Nanobody substitutions against an Agrobacterium thioredoxin family protein

A site that sets hydrocarbon side chains beside charged ones poses a double problem: a binder must shield the nonpolar surface from water without leaving buried polar groups short of partners. The site considered here, on a thioredoxin family protein from Agrobacterium, presents this mixture across helices, strands and loops. Every statement about binding below rests on computed structures and outcomes, not on experiment.

Target sequence: MEGRRFAAWQSRFAIVDIAAEWCPFCKVIDDKILADPVIKKFLQKIALIKVDVTAMDASNLALLQHLKADGPPTVFVIDTATGHEVYGTRSVGNFDVPHLAGRLRALAA

Starting nanobody sequence: QVQLQESGGGLVQAGGSLRLSCAASGNILSIYSVGWYRQAPGKEREFVAGILVIRYTDYADSVKGRFTISRDNAKNTVYLQMNSLKPEDTAVYYCAVGRYVSRWRPEDMDYWGQGTQVTVSS

Predicted complex (target, then binder):
Amino acid sequence: MEGRRFAAWQSRFAIVDIAAEWCPFCKVIDDKILADPVIKKFLQKIALIKVDVTAMDASNLALLQHLKADGPPTVFVIDTATGHEVYGTRSVGNFDVPHLAGRLRALAA
Amino acid sequence: QVQLQESGGGLVQAGGSLRLSCAASGNILSIYSVGWYRQAPGKEREFVAGILVIRYTDYADSVKGRFTISRDNAKNTVYLQMNSLKPEDTAVYYCAVGRYVSRWRPEDMDYWGQGTQVTVSS
């Protein structure tokens, strides 16, 4: 059985997940939120990019400043054609599956 | 499925320039971050330069100010412009792509090209 190969719209968006090993809620995101069946269905069509800021060195801080992020946990969606954040998709701090799914569902419109 | 092809390597005198290309199969550069790595004989593969999907660029300290990474979405290609080359830049250069790329460690990359030789003579 041939797996489904979706067209260019599968490559249109990516989720950026800013995380660190010392961030407790980042584990919740990885183990529960991103693993949820509703979210995993979106991840079949939306790439996931992990940004690890565990070290909080100068390079990490410059990247966080570039992303206008205070630190982990932070999740947002980018348009892969431009690399720019899609308005209304940023989640900061603690959030849940319904919240993230709502952001991702709006992209399907 | 994913294929990467490096080109543009060769022999050049110290102080010279080369431009490496990494052509990718399919539409992968829209969802993958791209890194250039190099490996000299007897040494471990090391990060040189990278460009995230969000267009953020990062460089190893040894190449900052001399090398520039860029991408051409129309050609599905990433470039490494190498200026002011030094003999210590001699290595096989590899492009690699990853979706979990944070510290540019080779073990975090998903797919690798075959490599292109760069030789800088003194």

Residues are numbered sequentially along each chain, not by an antibody scheme. The nanobody meets the target through its three binding loops, CDR1, CDR2 and CDR3. Each design introduces substitutions into the running best, initially the starting nanobody, and is compared with it.

The first design, S30L/I54Y, replaces Ser30 of CDR1, which rests against target Thr80, and Ile54 of CDR2, which lies on target Leu67 and Ile78. The pair is predicted to be harmful. No reliable pose emerges, so the new contacts are unknown. Both side chains grow and may crowd the interface, but neither can be blamed individually.

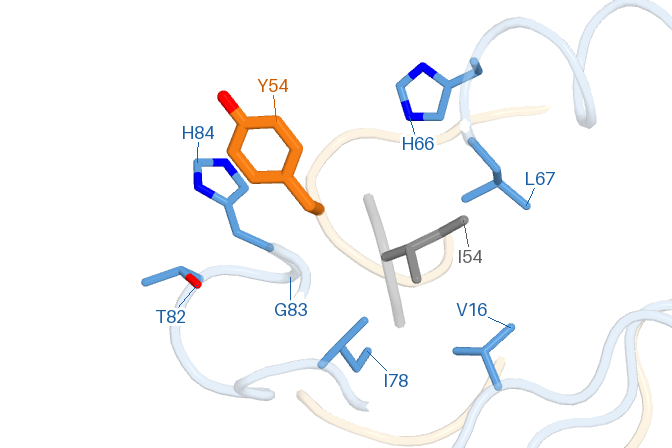
I54Y laid onto the earlier pose near target Leu67, Ile78 and Thr82, with the old side chain gray, the new one orange and target residues blue. Dashes in these pictures mark polar contacts in a single prediction; the text follows the consensus of the predictions, so the two can differ.

L52R/D58G alters CDR2, where Leu52 touches target Leu63 and Asp58 hydrogen-bonds to target Ser59. This design is also predicted to be harmful, and its placement is uncertain. Arginine brings charge to a nonpolar contact and glycine removes a hydrogen-bonding side chain; either could be responsible.

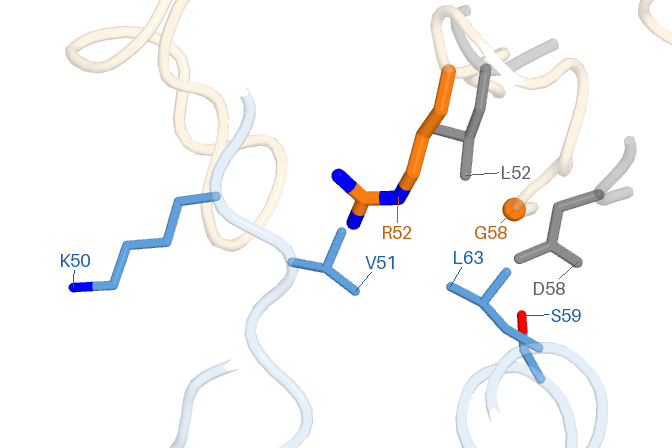
L52R/D58G with target Val51, Ser59 and Leu63.

V53L lengthens a CDR2 side chain that sits against target Ile49. The substitution is predicted to be helpful and becomes the running best. In a shifted pose, Leu53 reaches target Val16, Val51 and Leu67, while binder Ile54 trades target Leu67 for Thr80. Binder Ile28 and Tyr32 also meet target Trp9 and Ala47, respectively. The longer side chain plausibly covers more of the hydrophobic patch in this setting.

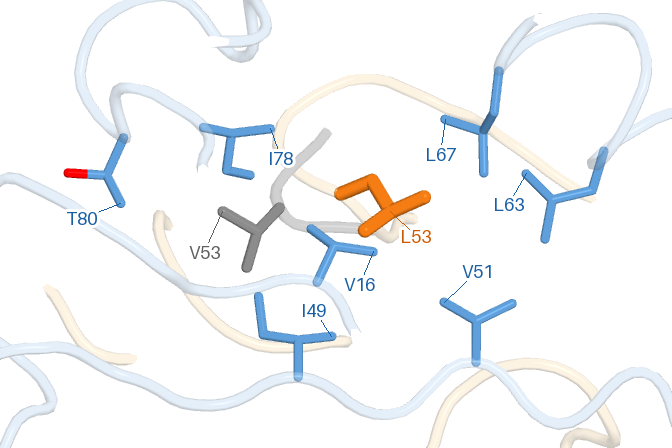
V53L with target Val16, Ile49, Val51 and Leu67.

I31T changes a CDR1 residue that now touches target Trp9, Gln10 and Thr80. The prediction is that it is helpful, and it joins Leu53 in the running best. The pose moves again, placing Thr31 against target Ala47 and Leu53 against target Ile49, although the new contacts of binder Ile28 and Tyr32 disappear, as does a backbone hydrogen bond from binder Arg99 to target Lys50. A smaller, partly polar side chain may fit this margin of the site more easily.

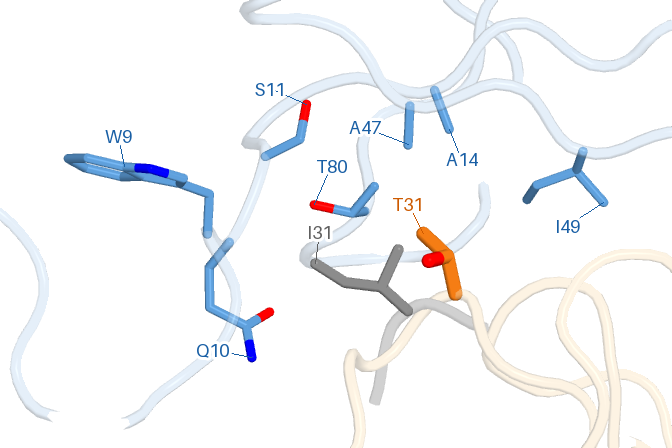
I31T with target Trp9, Gln10, Ala47 and Thr80.

T31Y puts an aromatic ring in place of the threonine beside target Ala47. It is predicted to be very harmful. Tyr31 finds no lasting partner, and the binder shifts, gaining some contacts elsewhere but separating its Ile54 from target Thr80. With threonine favored over both isoleucine and tyrosine, the position appears to prefer a compact residue.

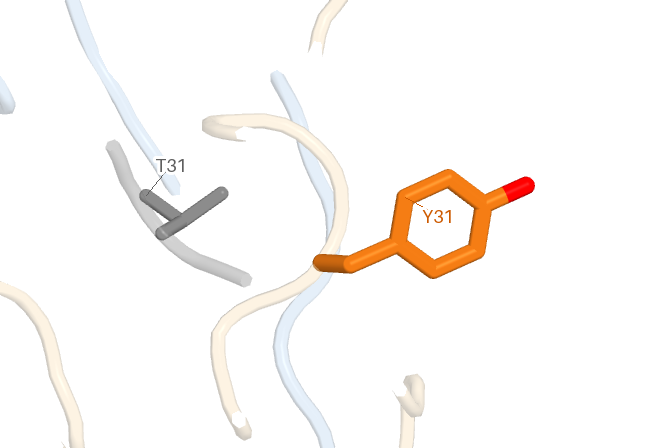
T31Y, with the old binder laid onto the new pose and no target residue near enough to draw.

N27V/Y56L replaces Asn27 of CDR1, which only grazes target Ala8, and Tyr56 of CDR2, which lies against target Leu63 and His66. Together they are predicted to be strongly harmful, and the complex cannot be modelled with confidence. Losing the broad ring against the target helix is a plausible cause, but the effect of Val27 cannot be separated from it.

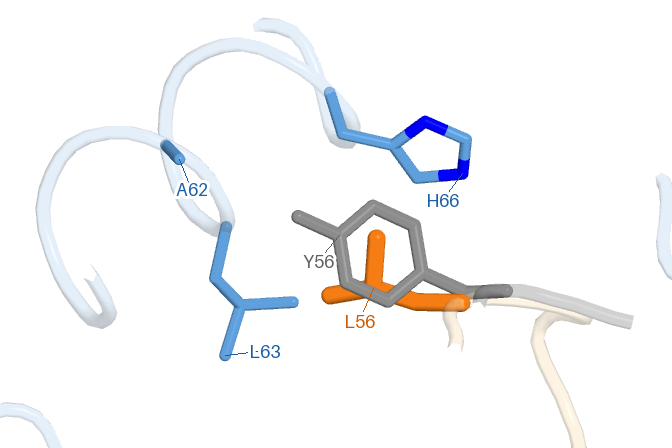
Y56L with target Ala62, Leu63 and His66.

D58N converts the CDR2 carboxylate that hydrogen-bonds to target Ser59 into an amide. Though conservative, it is predicted to be very harmful, leaving no dependable pose. Asparagine has nearly the same shape but is a weaker acceptor, which suggests that the charged group matters.

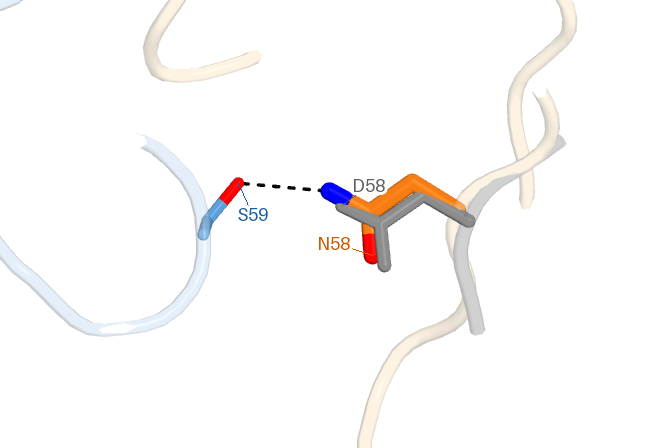
D58N with target Ser59.

L29Q changes a CDR1 leucine that has no persistent contact with the target. The design is predicted to be harmful. Gln29 merely brushes target Ala7, and the shifted pose adds contacts from binder Leu52 and Leu53 to target Leu63. These do not explain the decline; leucine may help support the loop itself.

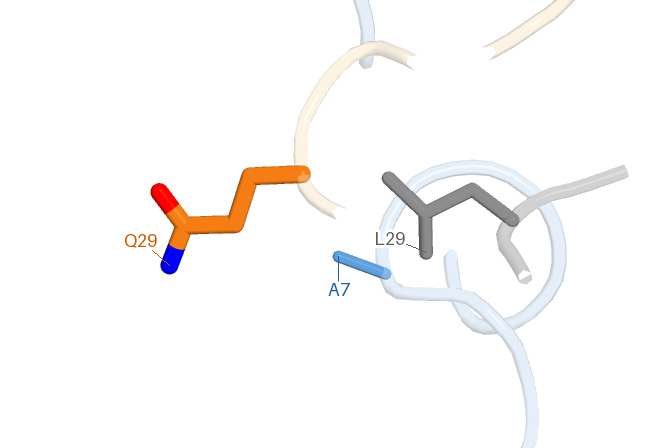
L29Q near target Ala7, with the old binder laid onto the new pose.

I28T alters the neighboring CDR1 residue, which likewise lacks a stable partner in the running best. It is predicted to be very helpful and is carried forward. Thr28 makes no lasting contact either, but the binder settles differently. Its Arg99 regains the backbone hydrogen bond to target Lys50, its Tyr100 hydrogen-bonds to target Asp52, and its Leu52 meets target Leu63. Meanwhile, binder Ser102 and Arg103 give up polar bonds to target Asp52. The benefit seems indirect, perhaps because a small polar residue lets CDR1 adopt a more suitable arrangement.

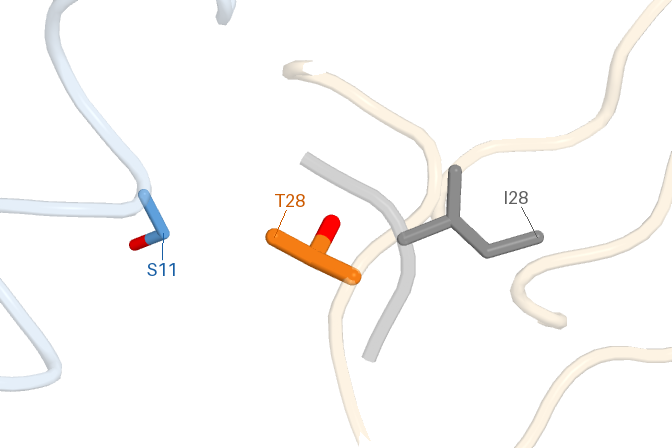
I28T near target Ser11, with the old binder laid onto the new pose.

D58T returns to the aspartate that bonds with target Ser59. Threonine here is predicted to be severely harmful. It holds no steady contact, and as the pose shifts, binder Leu52 leaves target Leu63 and binder Arg103 loses a salt bridge to target Asp57. Since neither an amide nor a hydroxyl can stand in, the carboxylate probably helps fix the binder's orientation.

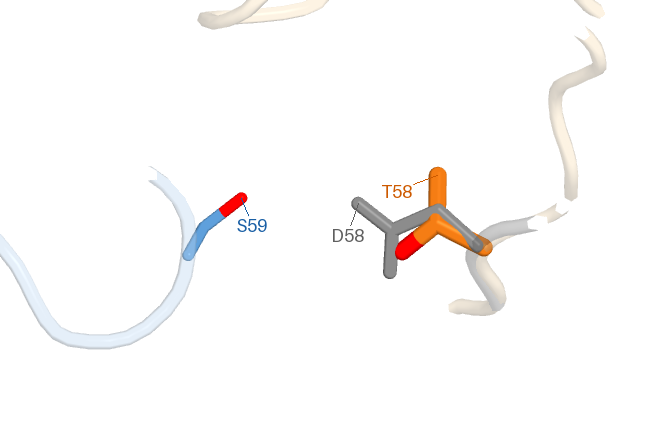
D58T with target Ser59.

T28L places a hydrocarbon side chain where Thr28 makes no regular contact. The result is predicted to be very harmful. Leu28 also stays clear of the target, yet the pose changes, breaking the hydrogen bonds of binder Arg99 to target Lys50 and binder Tyr100 to target Asp52. This largely reverses the rearrangement seen with I28T and supports an indirect preference for threonine over larger aliphatic residues.

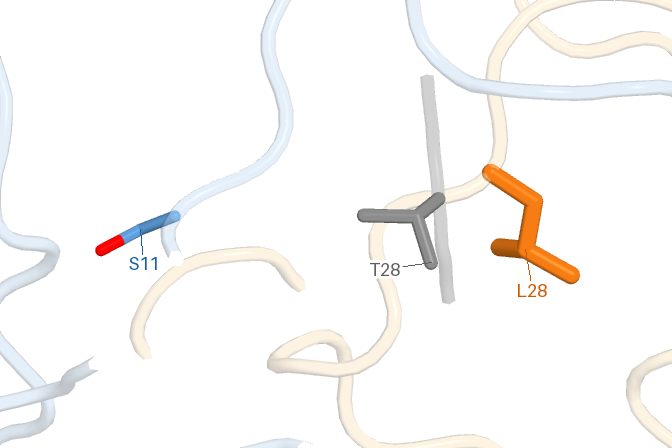
T28L near target Ser11.

T57P introduces proline into CDR2 at a threonine with no sustained target contact. On this running best it is predicted to be very harmful, and no trustworthy pose is obtained. Proline restricts the backbone and removes an amide hydrogen, which may be hard to accommodate with the rest of the loop as it stands.

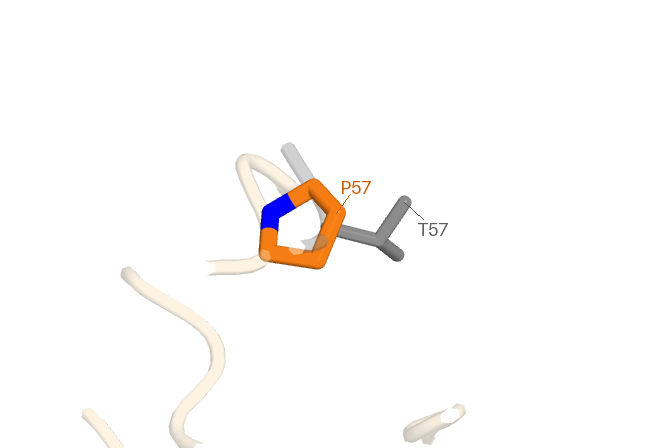
T57P, with no target residue near enough to draw.

R99I replaces a CDR3 arginine that touches target Ala47 and forms a backbone hydrogen bond with target Lys50. This too is predicted to be strongly harmful. Ile99 has no enduring contact, and in the altered pose binder Tyr100 parts from target Asp52. Isoleucine retains the same backbone groups, so the side chain presumably influences whether the loop can present them to the target strand.

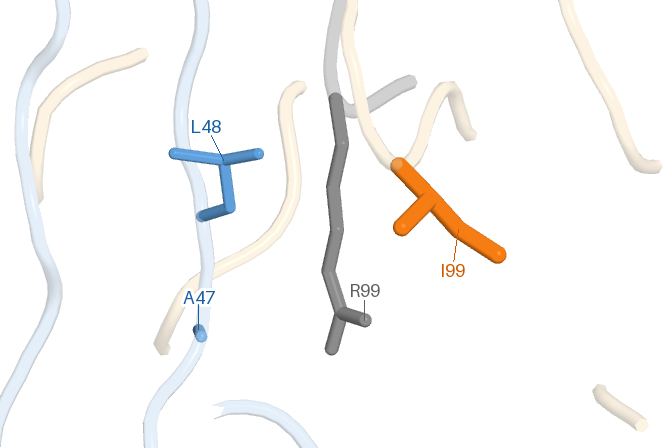
R99I with target Ala47 and Leu48.

L52F/Y100T enlarges Leu52 of CDR2, next to target Leu63, and shortens Tyr100 of CDR3, which lies along target Lys50 and Asp52 and hydrogen-bonds to the latter. The combination is predicted to be harmful. Phe52 keeps the Leu63 contact, but Thr100 scarcely reaches either partner, and binder Asp58 loses its bond to target Ser59. Lost reach at position 100 and crowding in CDR2 are both possible causes.

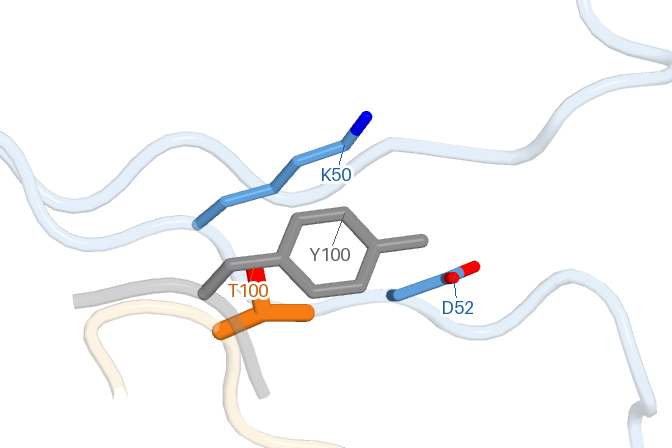
Y100T with target Lys50 and Asp52.

L53V/T57P shortens Leu53, which contacts target Val16, Ile49 and Leu67, and places proline at Thr57, which has no stable partner. The pair is predicted to be helpful and becomes the running best. Val53 sits against target Ile49 and Ile78, binder Ile54 returns to target Leu67, and binder Ser30 and Thr31 meet target Thr80. Pro57 still makes no steady contact. This design differs from T57P alone only at position 53, so valine appears to suit the proline-containing loop where leucine does not. Whether proline itself adds anything is unresolved.

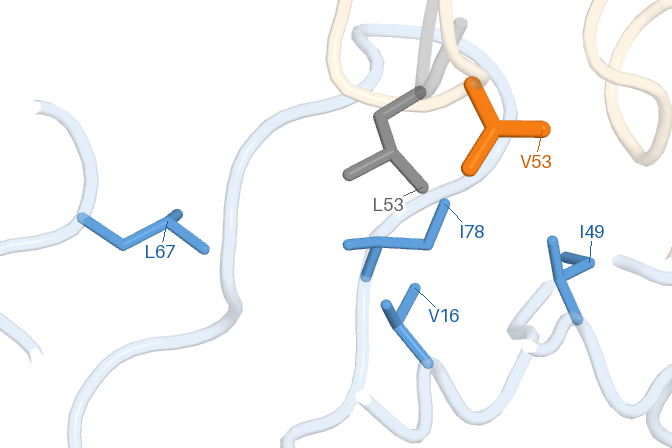
L53V with target Val16, Ile49, Leu67 and Ile78.

Y100W enlarges the CDR3 ring that lies along target Lys50 and hydrogen-bonds to target Asp52. Tryptophan is predicted to be very harmful. It still touches both residues, but the hydrogen bond is gone, and binder Leu52 loses contact with target Val51. Aromatic surface alone seems insufficient; tyrosine probably succeeds by holding a hydroxyl at the right distance from the carboxylate.

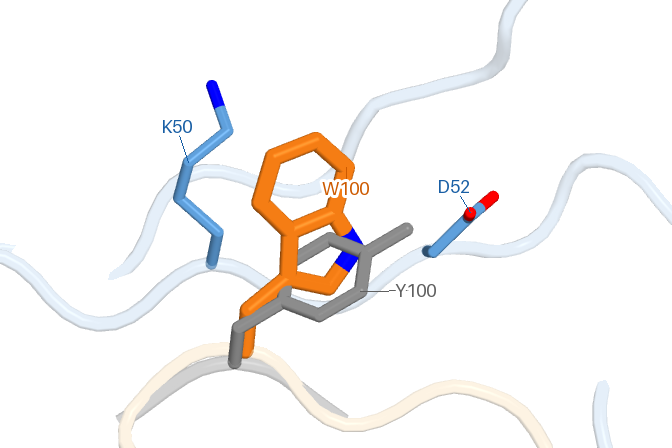
Y100W with target Lys50 and Asp52.

S102T adds a methyl group to a CDR3 serine resting against target Asp52. Even this small addition is predicted to be very harmful. Thr102 keeps the contact, while binder Leu52 and Ile54 lose target Val51 and Phe76, respectively. The local contacts offer little explanation, though branching may nudge the binder away from the hydrophobic patch.

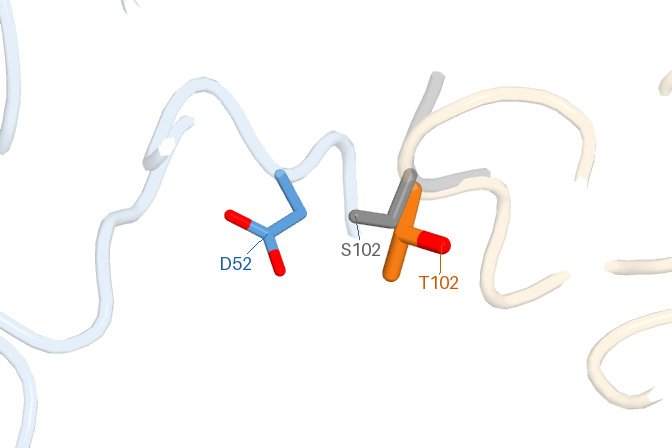
S102T with target Asp52.

The best design overall is the one produced by L53V/T57P. Because position 53 has returned to valine, it differs from the start only by I28T/I31T/T57P. Its interface is modelled with confidence, and its predicted binding is far better than that of the starting nanobody.

Final nanobody sequence: QVQLQESGGGLVQAGGSLRLSCAASGNTLSTYSVGWYRQAPGKEREFVAGILVIRYPDYADSVKGRFTISRDNAKNTVYLQMNSLKPEDTAVYYCAVGRYVSRWRPEDMDYWGQGTQVTVSS

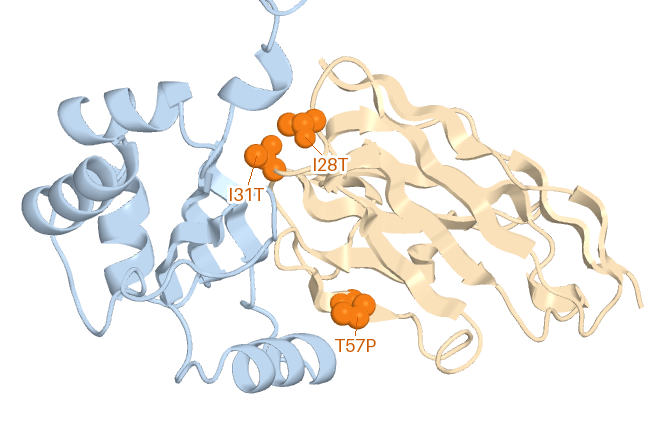
The whole final complex, with the target pale blue, the binder pale orange and the side chains that differ from the start as orange spheres.

The predictions favor a binder that covers the target's hydrophobic patch with moderately sized aliphatic side chains and holds the surrounding polar groups precisely. In CDR2, Leu52, Val53 and Ile54 cover target Ile49, Val51, Leu63, Leu67, Phe76 and Ile78, with the preferred size at position 53 depending on the surrounding sequence. Binder Tyr56 lies against target Leu63 and His66, and binder Arg55 bonds to the backbone of target Ala81 and Thr82, although neither is tested alone. Position 58 favors aspartate opposite target Ser59. In CDR3, the backbones of Arg99 and Val101 pair with the target strand at Lys50 and Asp52, Tyr100 supplies a hydroxyl to target Asp52, Ser102 stays small beside it, and Arg103 forms a salt bridge with target Asp57. CDR1 does best with threonine at positions 28 and 31 and leucine retained at 29.

The same predictions argue against bulky hydrophobic residues at binder positions 28 and 31, neutral replacements for Asp58, isoleucine at 99, tryptophan at 100, threonine at 102, and proline at 57 alongside leucine at 53. They favor preserving the fit of each loop as a whole, including residues that make no steady contact with the target.